Q: The target is a DUF779 domain-containing protein from Betaproteobacteria, with this sequence: MAIQRVVASDAALNLINDLKLRHGELIFHQSGGCCDGSAPMCFAAGEFMLGDADILLGEIGNVPFYMSKSQYEYWKHTQLIIDAIPGNGGMFSLERPSGLRFITRSRLFTDEELSDL

The starting binder is an antibody Fv: VH: DVQLQESGPSLVKPSQTLSLTCSVTGDSVTRRLWSWIRKFPGNRLEYMGYVDLEGNPTYNPSLKSRISITRDTSKNQYYLDLNSVTTEDTATYYCANAHGDYWGQGTLVTVSA VL: DIVLTQSPATLSVTPGNSVSLSCRASQSVVDLLHWYQQKSHESPRLLIKFATTLESGIPSRFSGSGSGTDFTLSINSVETEDFGMYFCQQNYGDHVTFGGGTKLEIK

Predicted structure:
């Protein structure tokens, strides 16, 4: 019933599970920028340094999903839907050797959903 | 307190192999992605490659036939080997983590007959 | 390869004035674009990650903007310790590349 700001497809959840088995605890960080083409990056916990400007948006597959405060201002009216598709992940993202990459799809929240956040 | 320090020769003859060591303190070499970067005279930077959490390297395609990046977990070090050097390989060489948070101080390597 | 073109090559500024440095990518790098400062005889220092996110410990007079192919590093009220080289770097493509750099020097 509670609406989540970030969710994952079954394909993304399967990839997350594989990465957890290989690398242990993970984090996600949505890359900065606006508009089409921001990329979710997947790192081992502690390998990527989070700063004061990073906020926790939610969890996918029990993995915390972060973004910067400035990114949040761009994304705050949309639900992020993390999917996995064939392709090369971002440089340094853990999925890159798998032949799959994470992508961010999005939809606007409805007015009712926004009121429930 | 992660610290990186490059070591190796400052002078290498053409056609030889340039070999550098990066000593890592304050963290395990297995817990981060580690890279080599060089700066040519004239302030041009070139990313040479990196090694991932499992020790698998990825190299700049322009160097792929000549470069090797490896690590030794027992010594907490990682290495650069660059084969068949020419004077065009004269540069300051840096080790760094892949995300660019930590850098060594750099070491100038001159390739000269 | 993704080519990063920085302009201008050299920028002379009086301390206290503001400047903007440009980085243009030959194809979209999304926001996997980062900014480094390098002063004489020092190692590069990460300033901005993911186009817009200020690295911890970097003064708030630095800011980044842009996405896709066009990126800007802005410095409000330049201080004397700010002069040196500035590089953009992308890690979206098949390998990491740097821009050619902008030299910021005192006027």
């Amino acid at each position: 019933m509670a609406i989540q700001r970030v969710v994952a497809s079954d394909a993304a959840l399967n990839l997350i599970n594989d990465l957890k088995l290989r690398h242990g605890e993970l984090i996600f960080h949505q890359s900065g920028g606006c508009c089409d083409g921001s990329a979710p990056m997947c790192f081992a916990a502690g390998e990527f340094m989070l700063g004061d400007a990073d906020i926790l948006l939610g969890e996918i597959g029990n993995v915390p999903f972060y973004m910067s405060k400035s990114q949040y201002e761009y994304w705050k009216h949309t639900q992020l839907i993390i999917d996995a598709i064939p392709g090369n992940g971002g440089m340094f993202s853990l999925e890159r050797p798998s032949g799959l990459r994470f992508i961010t799809r999005s939809r606007l929240f409805t007015d009712e959903e926004l009121s429930d956040l | 307190d992660v610290q990186l320090q490059e070591s190796g020769p400052s002078l290498v003859k053409p056609s030889q192999t340039l070999s550098l060591t990066c000593s890592v303190t304050g963290d395990s070499v297995t817990r981060r992605l580690w890279s080599w970067i060089r700066k040519f005279p004239g302030n041009r930077l070139e990313y040479m490659g990196y090694v991932d959490l499992e020790g698998n390297p990825t190299y700049n395609p322009s160097l792929k036939s000549r470069i090797s990046i490896t690590r030794d977990t027992s010594k907490n070090q990682y290495y650069l080997d660059l084969n068949s050097v020419t004077t065009e390989d004269t540069a300051t060489y840096y080790c760094a983590n892949a995300h660019g948070d930590y850098w060594g101080q750099g070491t100038l390597v001159t390739v000269s007959a | 390869d993704i080519v990063l073109t920085q302009s201008p090559a050299t920028l002379s500024v009086t301390p206290g004035n503001s400047v903007s440095l440009s980085c243009r990518a030959s194809q979209s790098v999304v926001d996997l674009l980062h900014w480094y400062q390098q002063k004489s005889h020092e190692s590069p220092r990460l300033l901005i990650k993911f186009a817009t996110t200020l690295e911890s410990g970097i003064p708030s007079r630095f800011s980044g903007s842009g996405s896709g192919t066009d990126f800007t590093l802005s410095i409000n009220s330049v201080e004397t310790e700010d002069f040196g080289m500035y590089f953009c770097q992308q890690n979206y493509g098949d390998h990491v590349t740097f821009g050619g750099g902008t030299k910021l020097e005192i006027k």

Where does it sit?

A: On a surface made mostly of loops, with parts of strands and helices. Every structure and outcome here is computed, and none is confirmed by experiment. Antibody residues are marked heavy or light and numbered sequentially along each chain; unmarked residues are the target's.

Q: The first candidate is heavy p.Leu53Met + heavy p.Tyr102Leu + light p.Gly93Leu. Heavy Leu53 grazes His23, Ala44 and Leu94, heavy Tyr102 grazes Met49, and light Gly93 brushes Met91 and Arg96. If built, would it bind better than the start?

A: Probably not; it is predicted to fall far short. No reliable pose emerges, and such faint original contacts don't explain why.

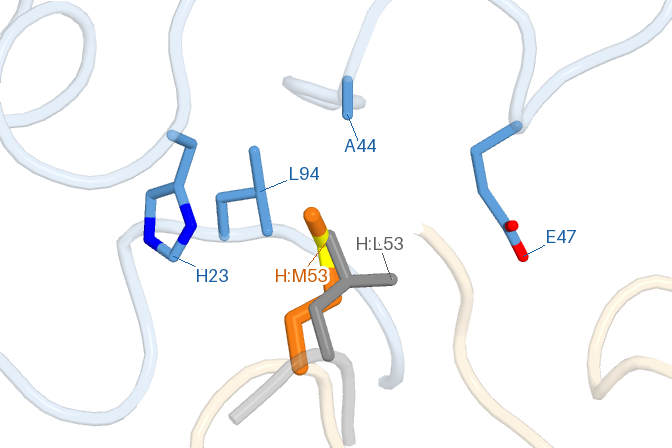
Heavy p.Leu53Met, old side chain gray and new orange, beside target His23, Ala44, Glu47 and Leu94 in blue. Only one of the repeated predictions is pictured each time, with dashes for its possible hydrogen bonds; the discussion ignores those that don't recur across predictions.

Q: Take heavy p.His99Asn + light p.Asn91Met. Heavy His99 lies against Phe43, Phe48 and Phe92 and hydrogen-bonds to Glu47. Light Asn91 touches Met91 and Phe92, hydrogen-bonding to the former's backbone. Stronger or weaker?

A: Far weaker, the prediction suggests, with no dependable placement. Losing a ring among aromatics or losing a hydrogen-bonding amide could be responsible.

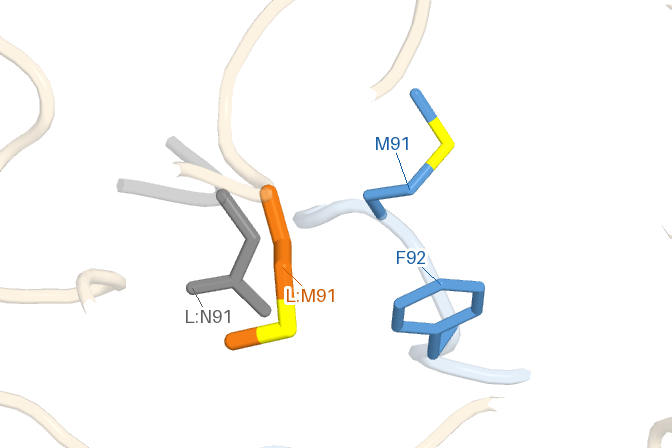
Light p.Asn91Met with target Met91 and Phe92.

Q: In heavy p.Leu53Ser + light p.Asp31Glu, the leucine makes only glancing contacts, while the aspartate hydrogen-bonds to Ser31 and the backbone of Gly32 and Gly33. Would the antibody lose grip?

A: Yes, its predicted grip loosens greatly, and its position becomes uncertain. Glutamate may be too long for that glycine loop, though the serine could also contribute.

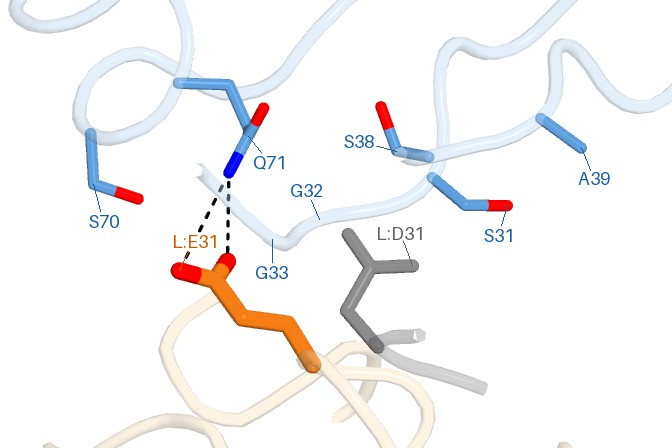
Light p.Asp31Glu near target Ser31, Gly32 and Gly33.

Q: Heavy p.Arg32Ile + heavy p.Leu33Phe replaces two neighbours of Glu47. The arginine hydrogen-bonds to its backbone, and the leucine also meets Phe92. Would this beat the start?

A: Probably not; it is predicted to bind worse, without a trustworthy pose. Removing a positive hydrogen-bond donor beside a glutamate is one plausible cost.

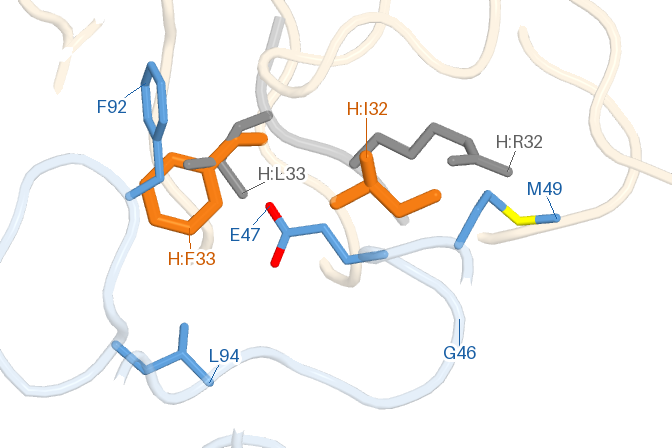
Heavy p.Arg32Ile + heavy p.Leu33Phe around target Gly46, Glu47 and Phe92.

Q: In heavy p.Tyr50Trp + light p.Leu32Met, the tyrosine rests on Met91 and Phe92, and the leucine on Met41. Is this a stronger or weaker candidate?

A: Stronger, by prediction, so both mutations carry forward. Heavy Trp50 keeps the same partners, while light Met32 only skims Met41. Heavy Arg32 gains a hydrogen bond to the Gly46 backbone, although light Asn91 loses its bonds to Met91 and light Asp94 its salt bridge with Arg96. The broader ring may cover the hydrophobic patch better, but neither mutation is tested alone.

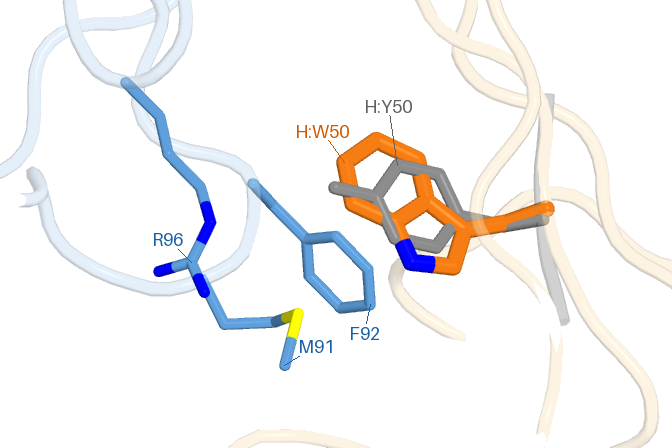
Heavy p.Tyr50Trp with target Met91, Phe92 and Arg96.

Q: On that design comes heavy p.Leu53Met + heavy p.Asp101Phe + light p.Leu54Asn. Heavy Leu53 now sits against His23 and Leu94, heavy Asp101 meets Met49, and light Leu54 has no steady partner. Would the grip loosen?

A: No, the modelled grip stays about the same, so these are not kept. Heavy Met53 trades Leu94 for Ala44, heavy Phe101 meets Glu47 and Met49, and light Asn54 finds no steady partner. Glu47 gains a salt bridge with heavy Arg32 but loses its contact with heavy Leu33 and its hydrogen bond to heavy His99, which also leaves Phe48. Gains and losses may cancel.

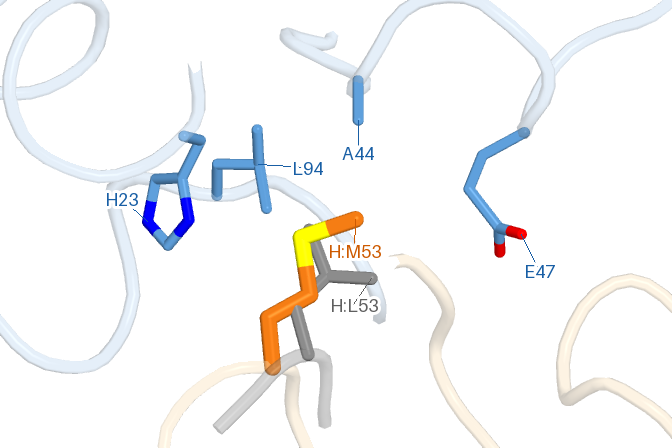
Heavy p.Leu53Met among target His23, Ala44, Glu47 and Leu94.

Q: Consider heavy p.Asp101Phe + light p.Leu54Asn + light p.Glu55Leu. The aspartate contacts Met49, the glutamate grazes it, and the leucine has no lasting contact. Would this outdo the best design so far?

A: Most likely, yes; predicted binding improves, and all three are kept. Heavy Phe101 lies on Phe48 and Met49, light Asn54 brushes Gly51 and Asp52, and light Leu55 has no steady contact. Light Lys49 gains Leu50 and a salt bridge with Asp54, while Glu47 hydrogen-bonds to the heavy Leu33 backbone instead of heavy His99. Shedding two negative charges may suit this acidic, partly hydrophobic stretch.

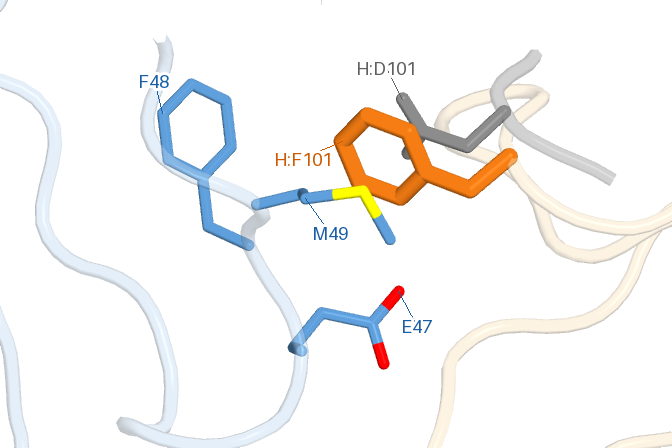
Heavy p.Asp101Phe beside target Glu47, Phe48 and Met49.

Q: In heavy p.His99Gln + light p.Thr53Pro, the histidine touches Phe43, Glu47, Phe48 and Phe92, and the threonine touches Gly51. Stronger or weaker?

A: Neither; predicted binding seems equivalent, and the pair is set aside. Heavy Gln99 retains Phe43 and Phe92, and light Pro53 meets Ser68. Light Lys49 loses its links to Met49, Leu50 and Asp54. The contacts don't explain why this costs so little.

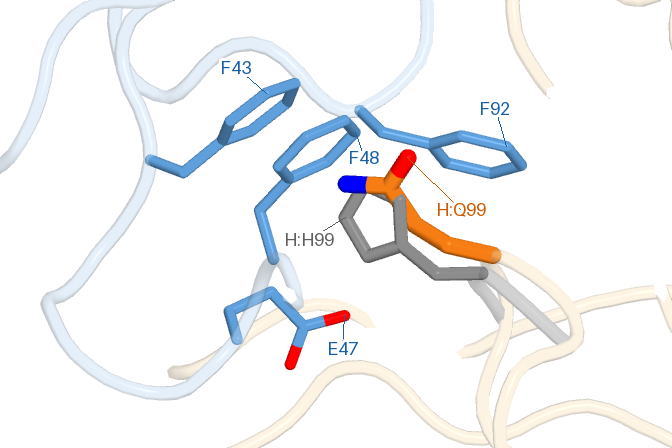
Heavy p.His99Gln among target Phe43, Glu47, Phe48 and Phe92.

Q: Heavy p.Leu33Phe + heavy p.His99Phe changes that same histidine and a leucine touching Glu47 and Phe92. Would it lose grip?

A: Yes, its grip is expected to loosen. Heavy Phe33 keeps the backbone hydrogen bond to Glu47 and touches Phe92 and Leu94, but heavy Phe99 holds only Phe92. Two bulkier residues may fit poorly around one target ring.

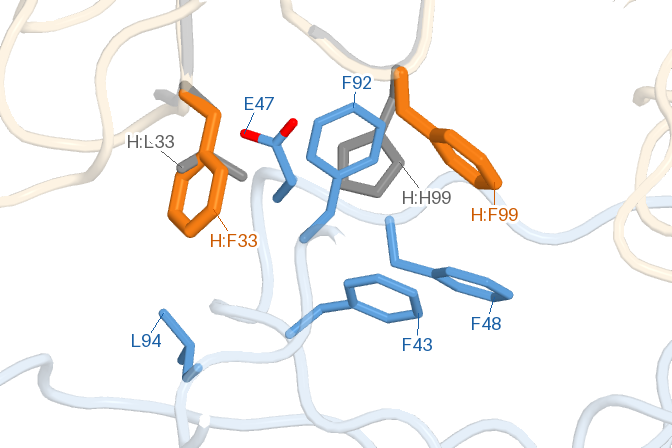
Heavy p.Leu33Phe + heavy p.His99Phe with target Phe43, Glu47, Phe92 and Leu94.

Q: With heavy p.Phe101Val + light p.Val30Asn, the outgoing phenylalanine covers Phe48 and Met49, and the outgoing valine Gly32 and Gly37. If built, would it beat the best design so far?

A: Probably not; they are predicted to be even, so nothing changes. Heavy Val101 keeps only Met49, while light Asn30 hydrogen-bonds to the Gly37 backbone, perhaps offsetting the lost packing.

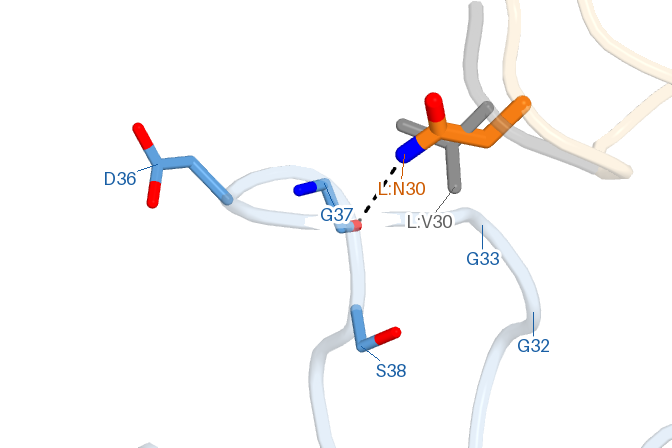
Light p.Val30Asn near target Gly32, Asp36, Gly37 and Ser38.

Q: What about heavy p.Leu53Phe + heavy p.Asn97His + heavy p.Phe101Thr? The leucine meets His23 and Leu94, the asparagine skims Glu47, and the phenylalanine meets Phe48 and Met49. Stronger or weaker?

A: Much weaker, as modelled. Heavy Phe53 keeps both partners, heavy His97 hydrogen-bonds to Glu47, and light Leu55 reaches Met49. Heavy Thr101 retains Met49, but both it and heavy His99 lose Phe48. The contacts alone don't account for so large a drop.

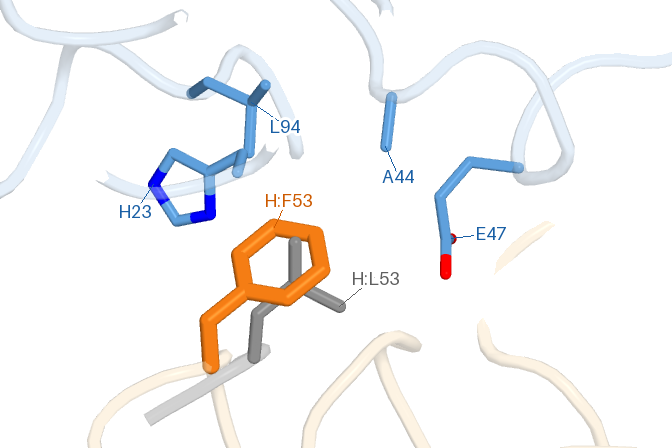
Heavy p.Leu53Phe beside target His23, Ala44 and Leu94.

Q: Take heavy p.Glu54Gln + heavy p.Phe101Tyr + light p.Phe50Tyr. Heavy Glu54 brushes Arg22 and His23, heavy Phe101 covers Phe48 and Met49, and light Phe50 rests on His29, Ser31 and Phe48. Would the hold loosen?

A: Yes, sharply in the prediction, which yields no convincing pose. The added hydroxyls may be hard to bury, or the lost charge near Arg22 may matter.

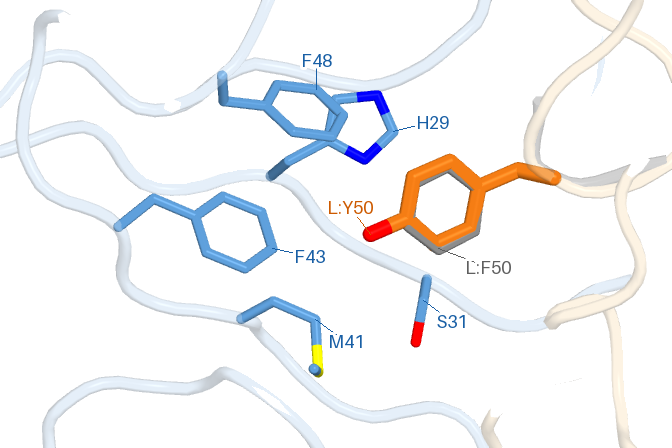
Light p.Phe50Tyr, overlaid on the earlier design's pose, with target His29, Ser31 and Phe48.

Q: In heavy p.Arg32Lys + light p.Asn91Asp, the arginine hydrogen-bonds to the Gly46 backbone and touches Glu47, and the asparagine touches Met91 and Phe92. Would this bind better than the best design so far?

A: Probably not; the predictions are about level, and neither mutation is kept. Heavy Lys32 reproduces the arginine's contacts, suggesting either positive side chain can serve. Light Asp91 retains only Phe92, light Val30 leaves Gly32, and light Lys49 loses its hydrogen bond to Met49.

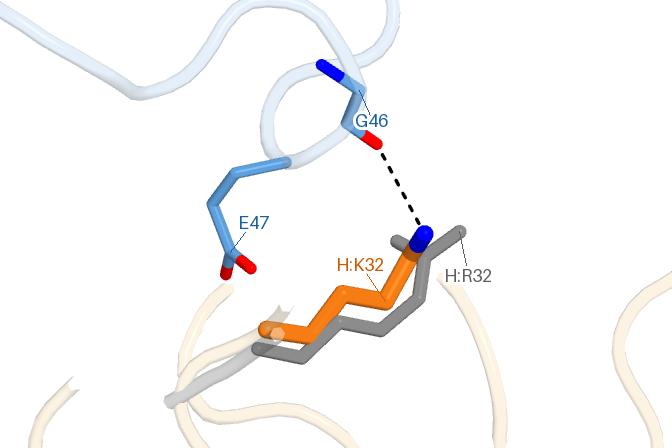
Heavy p.Arg32Lys with target Gly46 and Glu47.

Q: Heavy p.Leu53Met + light p.Gly93Lys replaces a leucine against His23 and Leu94 and a glycine grazing Met91. Is that a stronger or weaker candidate?

A: Stronger, the prediction suggests, and both carry forward. Heavy Met53 spans His23, Ala44 and Leu94, while light Lys93 still just grazes Met91. Heavy Arg32 adds packing against Gly46 and a salt bridge with Glu47, and heavy Glu54 reaches Pro97, though heavy His99, heavy Phe101 and light Lys49 leave Phe48. Flexible methionine may fit well here, but it also appears in earlier candidates that bring no gain, so it cannot take sole credit.

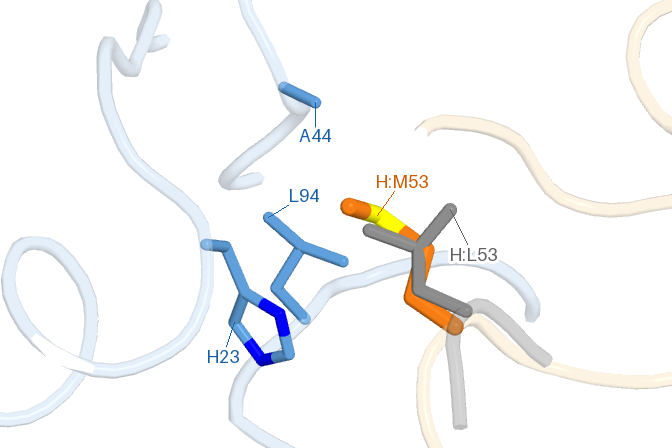
Heavy p.Leu53Met with target His23, Ala44 and Leu94.

Q: Heavy p.Met53Tyr + light p.Lys49Leu changes that methionine and a framework lysine, which hydrogen-bonds to the Met49 backbone and pairs with Asp54. Would it lose grip?

A: Yes, the computed grip is far looser, with no settled pose. Leucine can make neither polar link, and tyrosine may be too bulky beside His23 and Leu94.

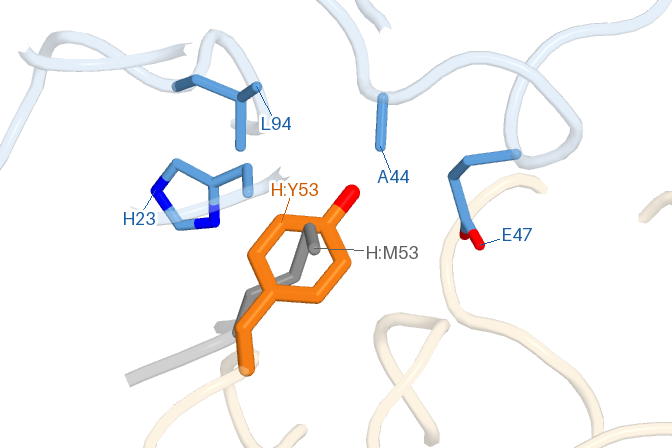
Heavy p.Met53Tyr among target His23, Ala44, Glu47 and Leu94.

Q: In light p.Phe50Val + light p.Thr52Ser + light p.Tyr92Phe, the phenylalanine lies on His29, Ser31 and Phe43. The threonine skims Ser70, and the tyrosine skims Gly37 and Met91. Would this beat the best design so far?

A: Probably not; predicted binding falls short. Light Val50 merely brushes His29 and Phe48, while the other two keep their faint contacts. Among other shifts, heavy His99 and heavy Phe101 regain Phe48, and heavy Trp50 loses Met91. Valine probably underfills the ring's space, though that change isn't isolated.

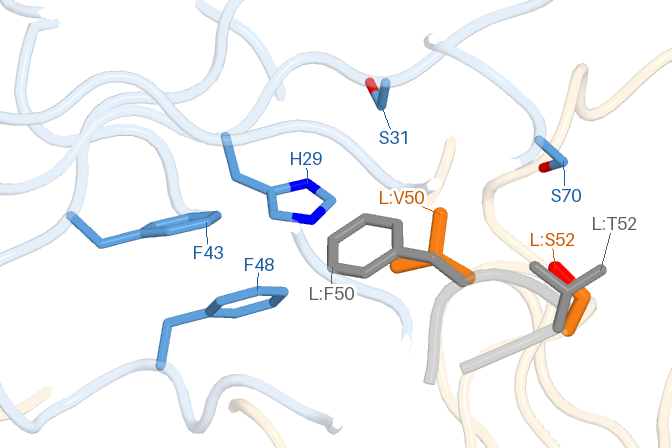
Light p.Phe50Val + light p.Thr52Ser near target His29, Ser31, Phe43 and Ser70.

Q: With heavy p.Met53Trp + light p.Phe50His, the methionine touches His23, Ala44 and Leu94, and the phenylalanine His29, Ser31 and Phe43. Stronger or weaker?

A: Far weaker, by prediction. Heavy Trp53 misses Ala44, and light His50 touches His29 and Phe48. Contacts appear elsewhere at Phe48 and Met49, but others at Gly46, Met91 and Pro97 disappear. Extra bulk at one position and polarity at the other may shift the fit.

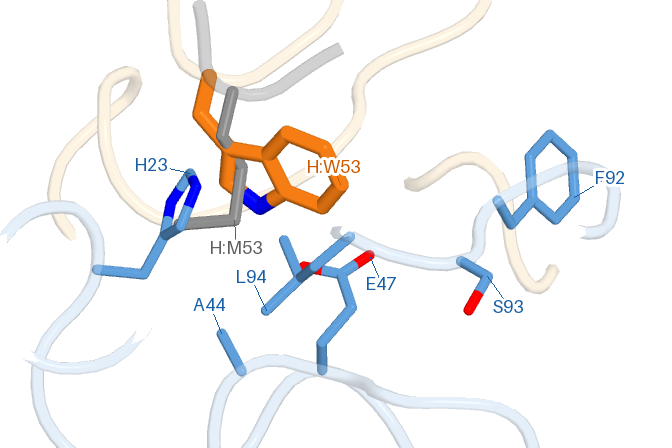
Heavy p.Met53Trp beside target His23, Ala44, Phe92 and Leu94.

Q: In heavy p.Ala98Thr + light p.Asp31Ala, the alanine touches Phe92, while the aspartate touches Ser31 and hydrogen-bonds to the Gly32 backbone. Would the grip loosen?

A: Yes, it is predicted to loosen greatly. Heavy Thr98 still meets Phe92, but light Ala31 only rests against Gly32. Despite gains at Met49 and Ser31 elsewhere, the heavy chain loses packing at Gly46, Met91 and Leu94. The missing hydrogen bond is a likely cost, and threonine may add crowding.

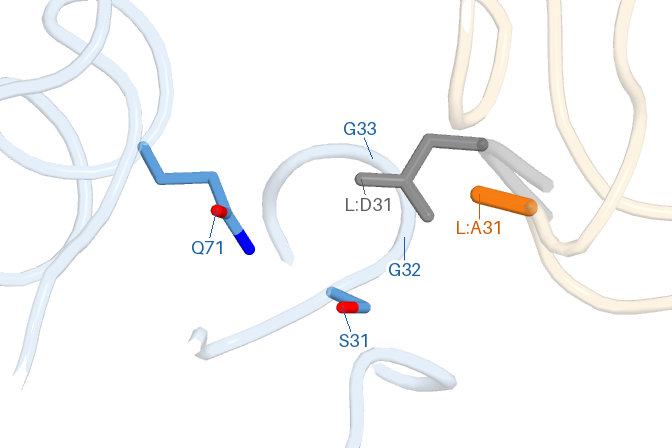
Light p.Asp31Ala with target Ser31, Gly32, Gly33 and Gln71.

Q: Which design comes out best overall?

A: The one carrying heavy p.Tyr50Trp + heavy p.Leu53Met + heavy p.Asp101Phe + light p.Leu32Met + light p.Leu54Asn + light p.Glu55Leu + light p.Gly93Lys. It is predicted to bind far better than the start, with a confidently modelled interface.

Its sequence is: VH: DVQLQESGPSLVKPSQTLSLTCSVTGDSVTRRLWSWIRKFPGNRLEYMGWVDMEGNPTYNPSLKSRISITRDTSKNQYYLDLNSVTTEDTATYYCANAHGFYWGQGTLVTVSA VL: DIVLTQSPATLSVTPGNSVSLSCRASQSVVDMLHWYQQKSHESPRLLIKFATTNLSGIPSRFSGSGSGTDFTLSINSVETEDFGMYFCQQNYKDHVTFGGGTKLEIK

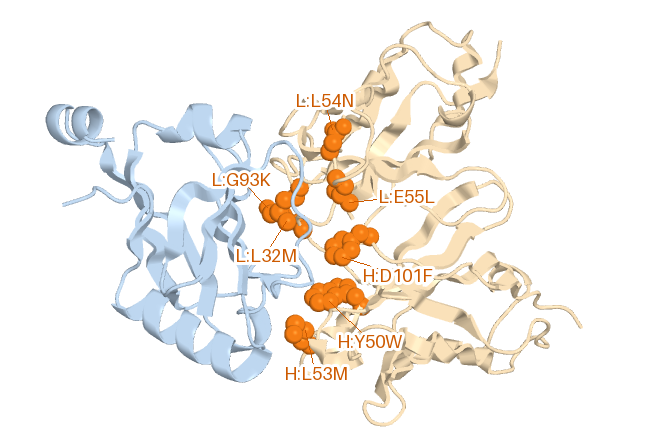
The whole final complex, target pale blue and binder pale orange, with side chains that differ from the start as orange spheres.

Q: What does this target want from a binder?

A: The predictions favor hydrophobic cover with polar links around it. Phe92 is the hub, surrounded by heavy Leu33, heavy Trp50, heavy Ala98, heavy His99, light Asn91 and light Val96. Favored choices include a broad aromatic at heavy 50, a flexible hydrophobic side chain at heavy 53, and phenylalanine at light 50 against His29 and Phe43. At heavy 101, phenylalanine or valine can cover Met49.

For the polar links, they favor a positive residue at heavy 32 beside Glu47, aspartate at light 31 for the Gly32 backbone, and neutral rather than acidic residues at heavy 101 and light 55 together. The best design also pairs light Lys49 with Asp54 and heavy Glu54 with Arg22.

They disfavor candidates with aromatics at heavy 53, glutamate or alanine at light 31, smaller or more polar replacements at light 50, leucine at light 49, or phenylalanine at heavy 33. Because the mutations always come in groups, each single-position preference remains an inference.